# Covering a helical face and its neighbouring loop: a nanobody on an anti-sigma factor antagonist

## The surface under the binder

The target is an anti-sigma factor antagonist from Planctomycetota, and the sequence here may be one domain of it. The nanobody covers a surface made mostly of helix. Ile69 offers a greasy patch, with Gly66 and Gly70 beside it in sequence, and Arg73 adds a positive charge. A second stretch runs from Ile97 to Val103 and includes Lys99, which sits in a loop.

All structures and binding results below are computed; none has been measured.

Target sequence: MTTDSLYVTREVGDVTVVSFQQSQILDAMTIERMGTTLKALIEGKANGRFVFDFSHVTYMSSSALGMLIGLQRRILQEQAQLKLCGVRDDIMEVFRITKLDTVFDIYKDIRATTEAFRKNL

Starting nanobody: QVQLVESGGGLVQPGGSLRLSCAASGFTFDDYVMAWFRQAPGKEREGVSWLLTFAGHATYVDSVKDRFTISRHNANNTVYLQMNMLKPEDTAIYYCAAGSYGDILGPAEDYAYWGQGTQVTVSS

Structure prediction before any mutation:
Amino acid sequence: MTTDSLYVTREVGDVTVVSFQQSQILDAMTIERMGTTLKALIEGKANGRFVFDFSHVTYMSSSALGMLIGLQRRILQEQAQLKLCGVRDDIMEVFRITKLDTVFDIYKDIRATTEAFRKNL
Amino acid sequence: QVQLVESGGGLVQPGGSLRLSCAASGFTFDDYVMAWFRQAPGKEREGVSWLLTFAGHATYVDSVKDRFTISRHNANNTVYLQMNMLKPEDTAIYYCAAGSYGDILGPAEDYAYWGQGTQVTVSS
């Protein structure tokens, strides 16, 4: 499976925007592949600025949440920054219940994240 | 080998306090969610508190919120559960567990590593 079937990336200034293409992130092999390739992307851009866009995502399994948490740890190790956006309300509620909304920096949409980076927030 | 060893249980009067410790060895501490579970007689093992170690992120079930505090020692692989304002219904065997990041707030069967448990009894 190609990375384009999982997510697409684009550069907006110095920000790398990752837009997830799968509406349901639940298959273990898919999650492992996403985690491995995204971790490599983060490692390849030390001090990088990243946006993960979830606007097409309607469901995430606990394993997918675990993958995302592991990527946040890698972001911190690389002294990079990660902002999330487009998180659907029912998925956002999972973040609130687990208090992971204090671990992740979450915005409404891509525009809000790129504006935040422009302001060095 | 991964090992989790609890200590600090005992008998305490209602309103009292105890501090449980969980010494962990054999793994990279920051790779895990550390959790406290408890099991009262005749009941299933239930989650009490969870700590995402690398972030210092703590979560609690509602029944212990504001009374219990999960924490870690910065210099070693030890997790604590400070239990204040103890009630008879807190009486249980308390277990330390370690699991994957996605296991946060998850049920006991998702956790890979367990301590032997330490008894906490709250009684007059």

Residues are numbered sequentially along each chain. In the starting model, binder residues Asp30 and Asp31 (CDR1) meet target Arg73. Leu52 and Phe54 (CDR2) cover Ile69, and Phe54 also reaches Arg73 and Leu76. His57 (CDR2) sits by Lys99. In CDR3, Tyr101 lies over Gly66, Ile69 and Gly70, while Ile104 and Leu105 rest on Thr98. This starting nanobody is the first parent. Each design is compared with the current parent, and replaces it only if predicted to be better.

## CDR1 and the charge of Arg73

The first design carries D30L and D31N. Predicted binding is far weaker, so the parent stays. In the parent, the backbone of Asp30 hydrogen-bonds to target Arg73, and Asp31 forms a salt bridge with the same residue. The variant has no reliably modelled placement on the target, so its new contacts cannot be read. Both substitutions remove a negative charge near a positive one, which probably contributes to the loss, though the pair does not show which matters more.

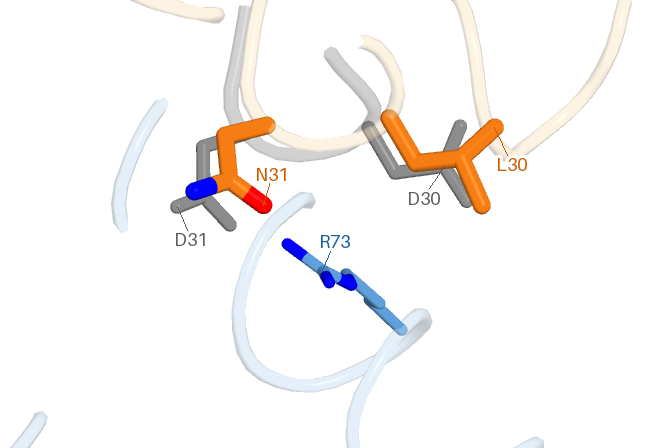
Close-up of D30L and D31N near target Arg73, with the variant laid onto the earlier pose; old side chains are gray, new ones orange and target residues blue. The close-ups each come from a single predicted structure, whose polar contacts are dashed; the text follows the consensus of the predictions, so the two can differ.

## CDR2 beside the Lys99 loop

Next come H57S and T59S, both in CDR2. Together they are expected to hurt binding badly, and the parent is kept. The side chain of His57 hydrogen-bonds to the backbone of target Thr98 and Lys99 and packs against Lys99 and Val103; Thr59 makes only slight contact with Thr98 and Lys99. The model gives no dependable position for the variant. Serine is smaller than histidine, so lost packing at position 57 is a plausible cause, but the two changes are not separated.

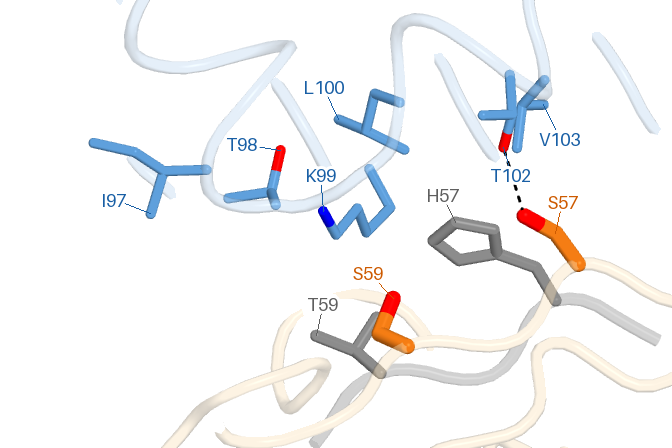
Close-up of H57S and T59S, with target residues Ile97, Thr98, Lys99, Leu100, Thr102 and Val103.

## Across the helices: CDR2 meets CDR3

A design with A55L in CDR2 and Y101F in CDR3 is superior by the score and becomes the parent. Ala55 had no steady contact with the target; Leu55 packs on Val103. Phe101 keeps the contacts of Tyr101 with Gly66, Ile69 and Gly70 but gives up its hydrogen bond to Arg73. The added greasy contact at Val103 may outweigh that lost bond, although the pair does not reveal each substitution's share.

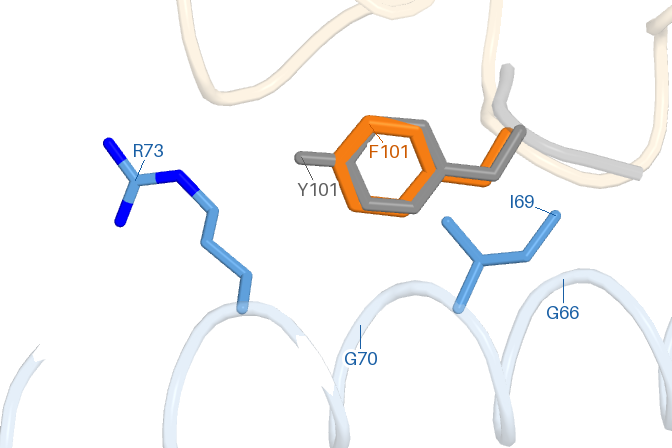
Close-up of Y101F over target residues Gly66, Ile69, Gly70 and Arg73.

The following design changes one residue, F54L. It is predicted to impair binding severely, and the parent remains. Phe54 packs on target Ile69, Arg73 and Leu76, linking the greasy patch to the arginine. With leucine, the model finds no trustworthy pose. Leucine is also nonpolar, so greasiness alone does not seem to be enough here; the flat aromatic ring of phenylalanine is probably important.

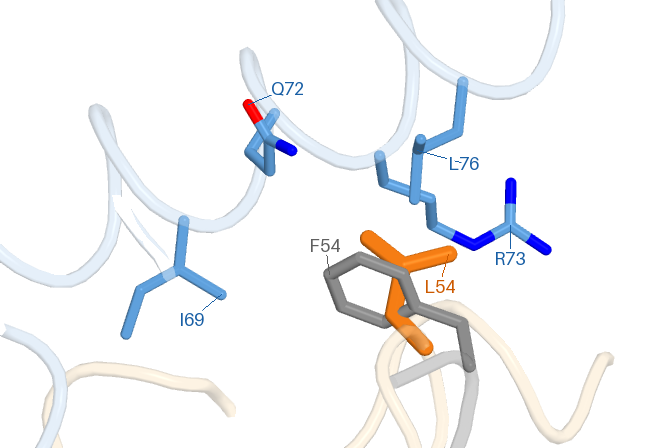
Close-up of F54L, laid onto the earlier pose, with target residues Ile69, Gln72, Arg73 and Leu76.

Now F54L is combined with L52Y. This design is far inferior by the score, and the parent is unchanged. Leu52 packs on Ile69 in the parent, next to the contacts of Phe54. Again the variant lacks a reliable modelled position. Since F54L alone already brings a large predicted loss, this result says little about Tyr52 itself, except that it does not rescue the design.

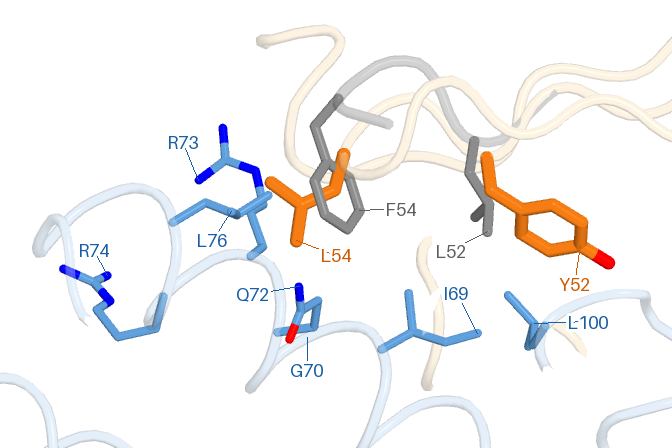
Close-up of L52Y and F54L, laid onto the earlier pose, with target residues Ile69, Gly70, Gln72, Arg73, Arg74, Leu76 and Leu100.

In CDR3, another design pairs F101V with L105M. Predicted binding is about the same, so the parent is retained. Val101 still packs on Gly66 and Ile69 but loses Gly70, and Met105 keeps the contacts of Leu105 with Ile97 and Thr98. Elsewhere, Asp30 gains a salt bridge with Arg73, Thr59 packs on Lys99 and Ile104 on Thr98, while Phe54 loses Leu76. These gains and losses may roughly cancel; both new side chains remain nonpolar.

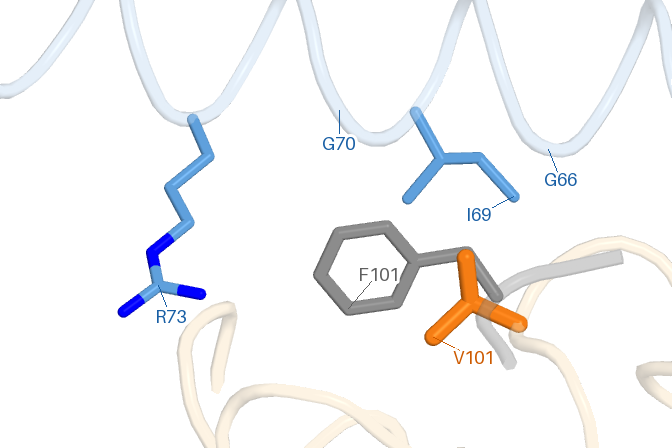
Close-up of F101V, with target residues Gly66, Ile69, Gly70 and Arg73.

## The loop contact and the bend of CDR3

H57E and G102Y are introduced together. The design is predicted to diminish binding greatly, and the parent stays in place. In the parent, the side chain of His57 hydrogen-bonds to the backbone of Thr98 and packs on Lys99, Leu100 and Val103. Gly102 lies near Ser62 and Gly66 with little contact. No dependable placement emerges for the variant. Glu57 would carry a negative charge toward positive Lys99, so simple charge matching does not explain the loss; the bulk of Tyr102 in place of glycine is one possible cause.

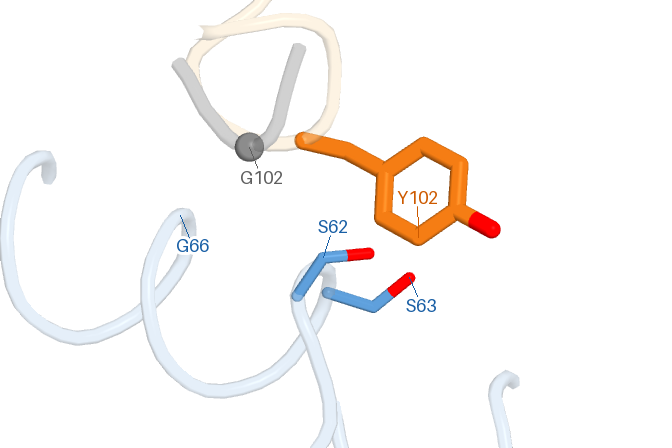
Close-up of G102Y, laid onto the earlier pose, with target residues Ser62, Ser63 and Gly66.

L52I, in CDR2, is tested alone. It is predicted to improve binding, and the design becomes the new parent. Both leucine and isoleucine pack on target Ile69, so the listed contacts do not explain the gain. The two side chains are equally greasy but differently branched, and a better fit of shape is a reasonable guess.

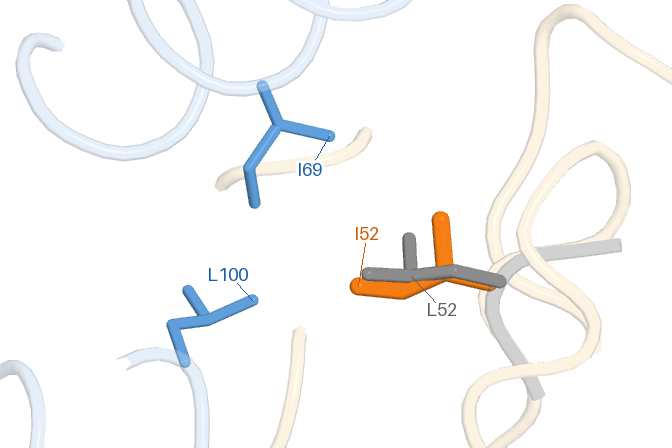
Close-up of L52I, with target residues Ile69 and Leu100.

D103S and D110A, both in CDR3, make up the next design. The score barely separates it from the parent, which is kept. None of these side chains, old or new, has a steady contact with the target. That fits the flat result: losing two negative charges here appears to cost or gain little.

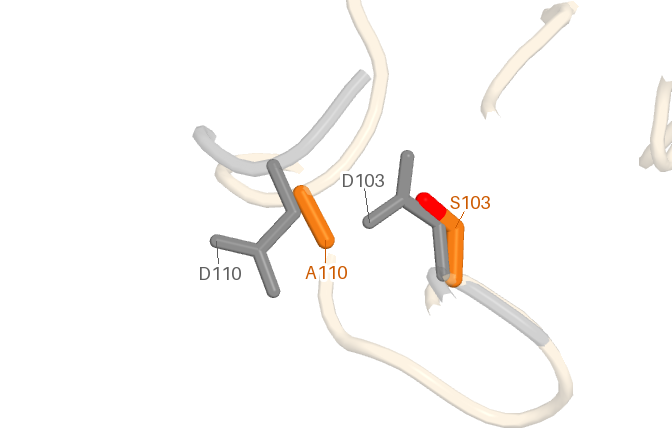
Close-up of D103S and D110A, where no target residue is close enough to be drawn.

## Phe54, position 101 and their neighbours

F54V is joined by F101W. Predicted binding is much weaker, and the parent carries on. Phe54 packs on Ile69, Arg73 and Leu76, and Phe101 on Gly66, Ile69 and Gly70; the variant has no pose that can be relied on. Valine is smaller than phenylalanine and tryptophan is larger, so lost cover at 54 and crowding at 101 are both possible, and the pair cannot tell them apart.

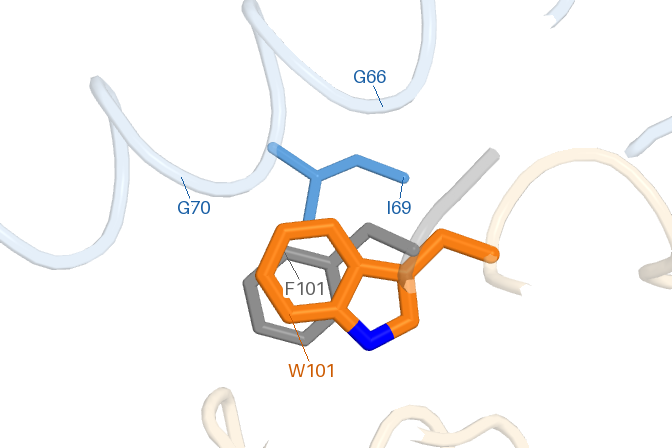
Close-up of F101W, with target residues Gly66, Ile69 and Gly70.

A further design has F101L and L105H. It is predicted to boost binding and takes over as parent. Leu101 packs only on Ile69, giving up Gly66 and Gly70, while His105 keeps Thr98 but not Ile97. Asp30 now packs on Arg73 and Ile104 on Thr98; Phe54 loses Leu76. Binder Lys65 also no longer sits close to target Lys99, and relief of that repulsion between like charges may help. Neither substitution can be given the credit alone.

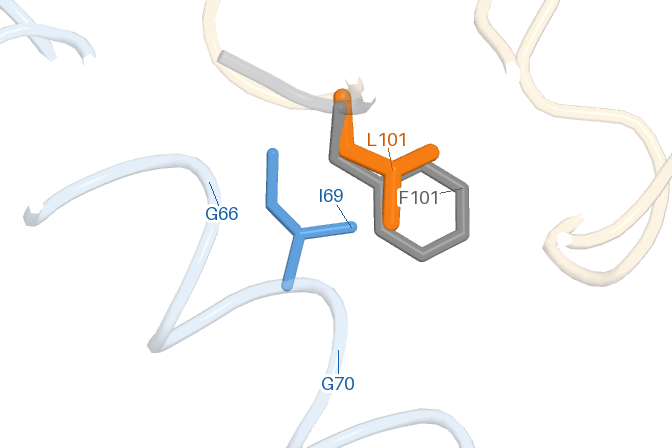
Close-up of F101L, with target residues Gly66, Ile69 and Gly70.

L55A and L101W are then made together. The design is expected to hurt binding strongly, so the parent is unchanged. Leu55 packs on Val103 and Leu101 on Ile69, and the variant has no reliable modelled position. Alanine probably leaves less greasy cover at 55, while tryptophan adds bulk at 101; their separate effects remain unknown.

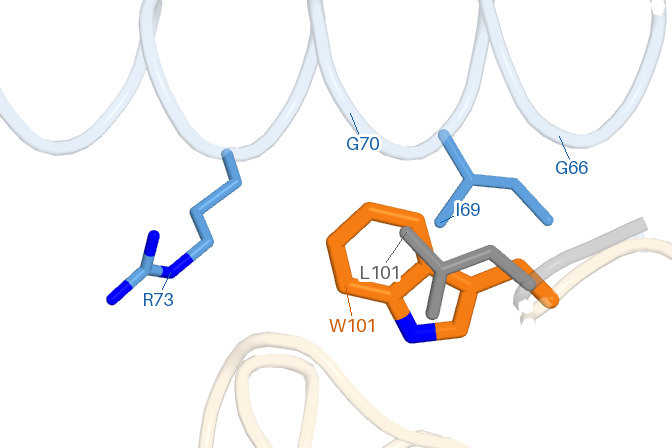
Close-up of L101W, with target residues Gly66, Ile69, Gly70 and Arg73.

The next pair is F54Y and I104W. By the score it is far inferior, and the parent stays. Yet the model shows more contacts, not fewer. The side chain of Tyr54 hydrogen-bonds to the backbone of Ile69 and Arg73 and packs on Ile69, Gln72, Arg73 and Leu76. That of Trp104 hydrogen-bonds to the backbone of Ser62 and packs on Leu65, Ile69, Thr98 and Leu100. Asp30 loses its packing on Arg73. The contacts do not account for so large a loss.

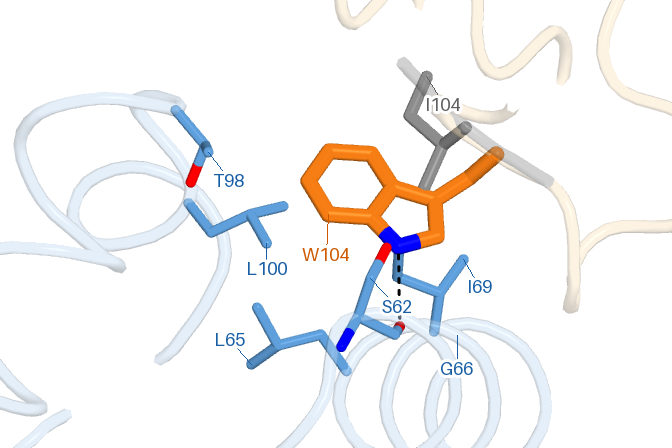
Close-up of I104W, with the old binder laid onto the new pose and target residues Ser62, Leu65, Gly66, Ile69, Thr98 and Leu100.

F54Y also appears by itself. It is predicted to weaken binding, plainly but less than the pair did, and the parent is kept. The side chain of Tyr54 hydrogen-bonds to the backbone of Ile69 and packs on Arg73, but its packing on Ile69 is gone; Asp30 gains a salt bridge with Arg73. Tyrosine keeps the ring and adds a polar hydroxyl, which may suit this greasy patch less well.

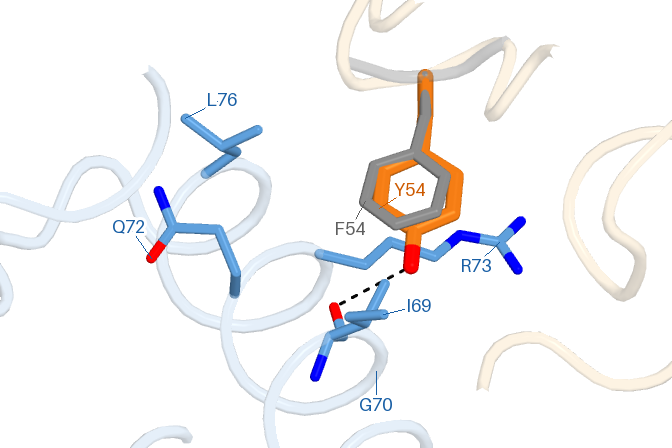
Close-up of F54Y, with target residues Ile69, Gly70, Gln72, Arg73 and Leu76.

## Charge at both edges

D30N in CDR1 is combined with T59D in CDR2. The design is inferior by the score, and the parent remains. Asn30 preserves both the backbone hydrogen bond to Arg73 and the packing on it, while Asp59 replaces Thr59's packing on Lys99 with a salt bridge. The new salt bridge does not bring a predicted gain. Loss of negative charge near Arg73 may be part of the reason, but the pair leaves this open.

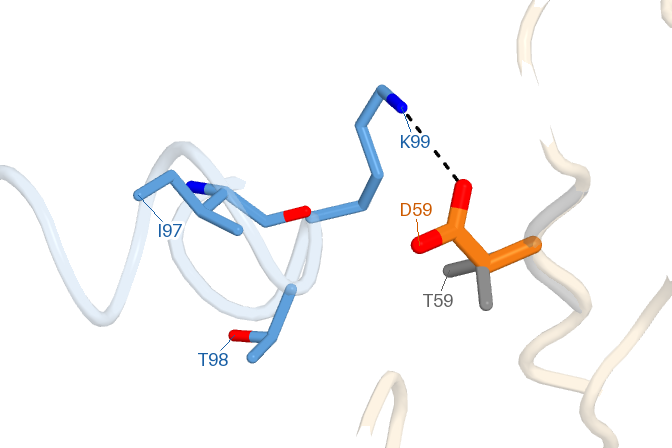
Close-up of T59D, with target residues Ile97, Thr98 and Lys99.

F54P and L55H change two neighbours in CDR2. Predicted binding drops sharply, and the parent is retained. Phe54 packs on Ile69 and Arg73, and Leu55 on Val103; the variant cannot be placed reliably. Proline lacks the aromatic ring and histidine is more polar than leucine, so weaker greasy contact is a likely factor, with the shares unresolved.

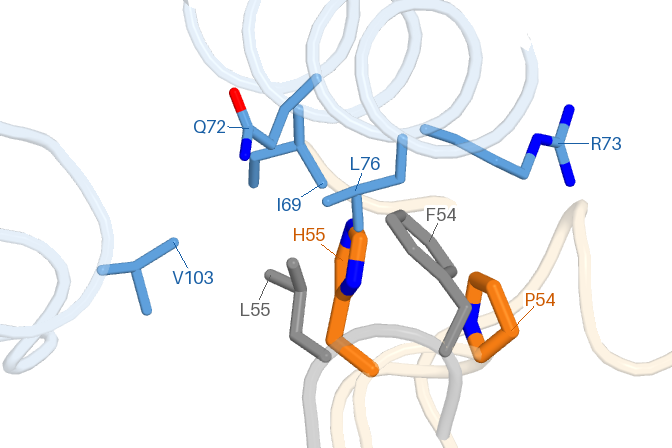
Close-up of F54P and L55H, laid onto the earlier pose, with target residues Ile69, Gln72, Arg73, Leu76 and Val103.

The best design overall is therefore the parent carrying A55L, L52I, F101L and L105H. Its predicted binding is far stronger than that of the starting nanobody.

Final nanobody: QVQLVESGGGLVQPGGSLRLSCAASGFTFDDYVMAWFRQAPGKEREGVSWLITFLGHATYVDSVKDRFTISRHNANNTVYLQMNMLKPEDTAIYYCAAGSLGDIHGPAEDYAYWGQGTQVTVSS

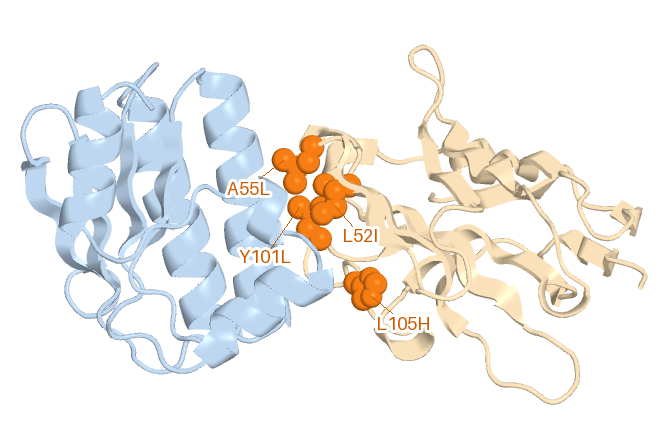
The whole final complex, with the target pale blue, the binder pale orange and the side chains that differ from the start shown as orange spheres.

## What this target wants from a binder

The predictions favor a greasy centre over Ile69, flanked by negative charge at Arg73 and a close fit along the Lys99 loop.

Position 54 gives the clearest lesson: keep phenylalanine. Leucine alone brings a large predicted loss and tyrosine alone a plain one, while valine and proline appear only in pairs that fare badly. At 52, isoleucine is favored over leucine. At 101, a mid-sized nonpolar side chain seems suitable, with leucine in the best design; tryptophan is best avoided, though it was never tested alone. Leucine at 55 is favored for its contact with Val103, again from paired changes only.

Near Arg73, keeping Asp30 and Asp31 is the safer choice. Along the loop, His57 and Thr59 are worth keeping, and a new salt bridge to Lys99 is no guarantee of improvement. Position 105 accepts leucine, methionine or histidine, with histidine in the best design. Ile104 and Gly102 are better left alone, since their bulky replacements appear only in poor pairs. Positions 103 and 110 seem free to vary, at least to serine and alanine.

The wider caution is that more contacts do not ensure stronger predicted binding: Tyr54 with Trp104 gains many and still does far worse.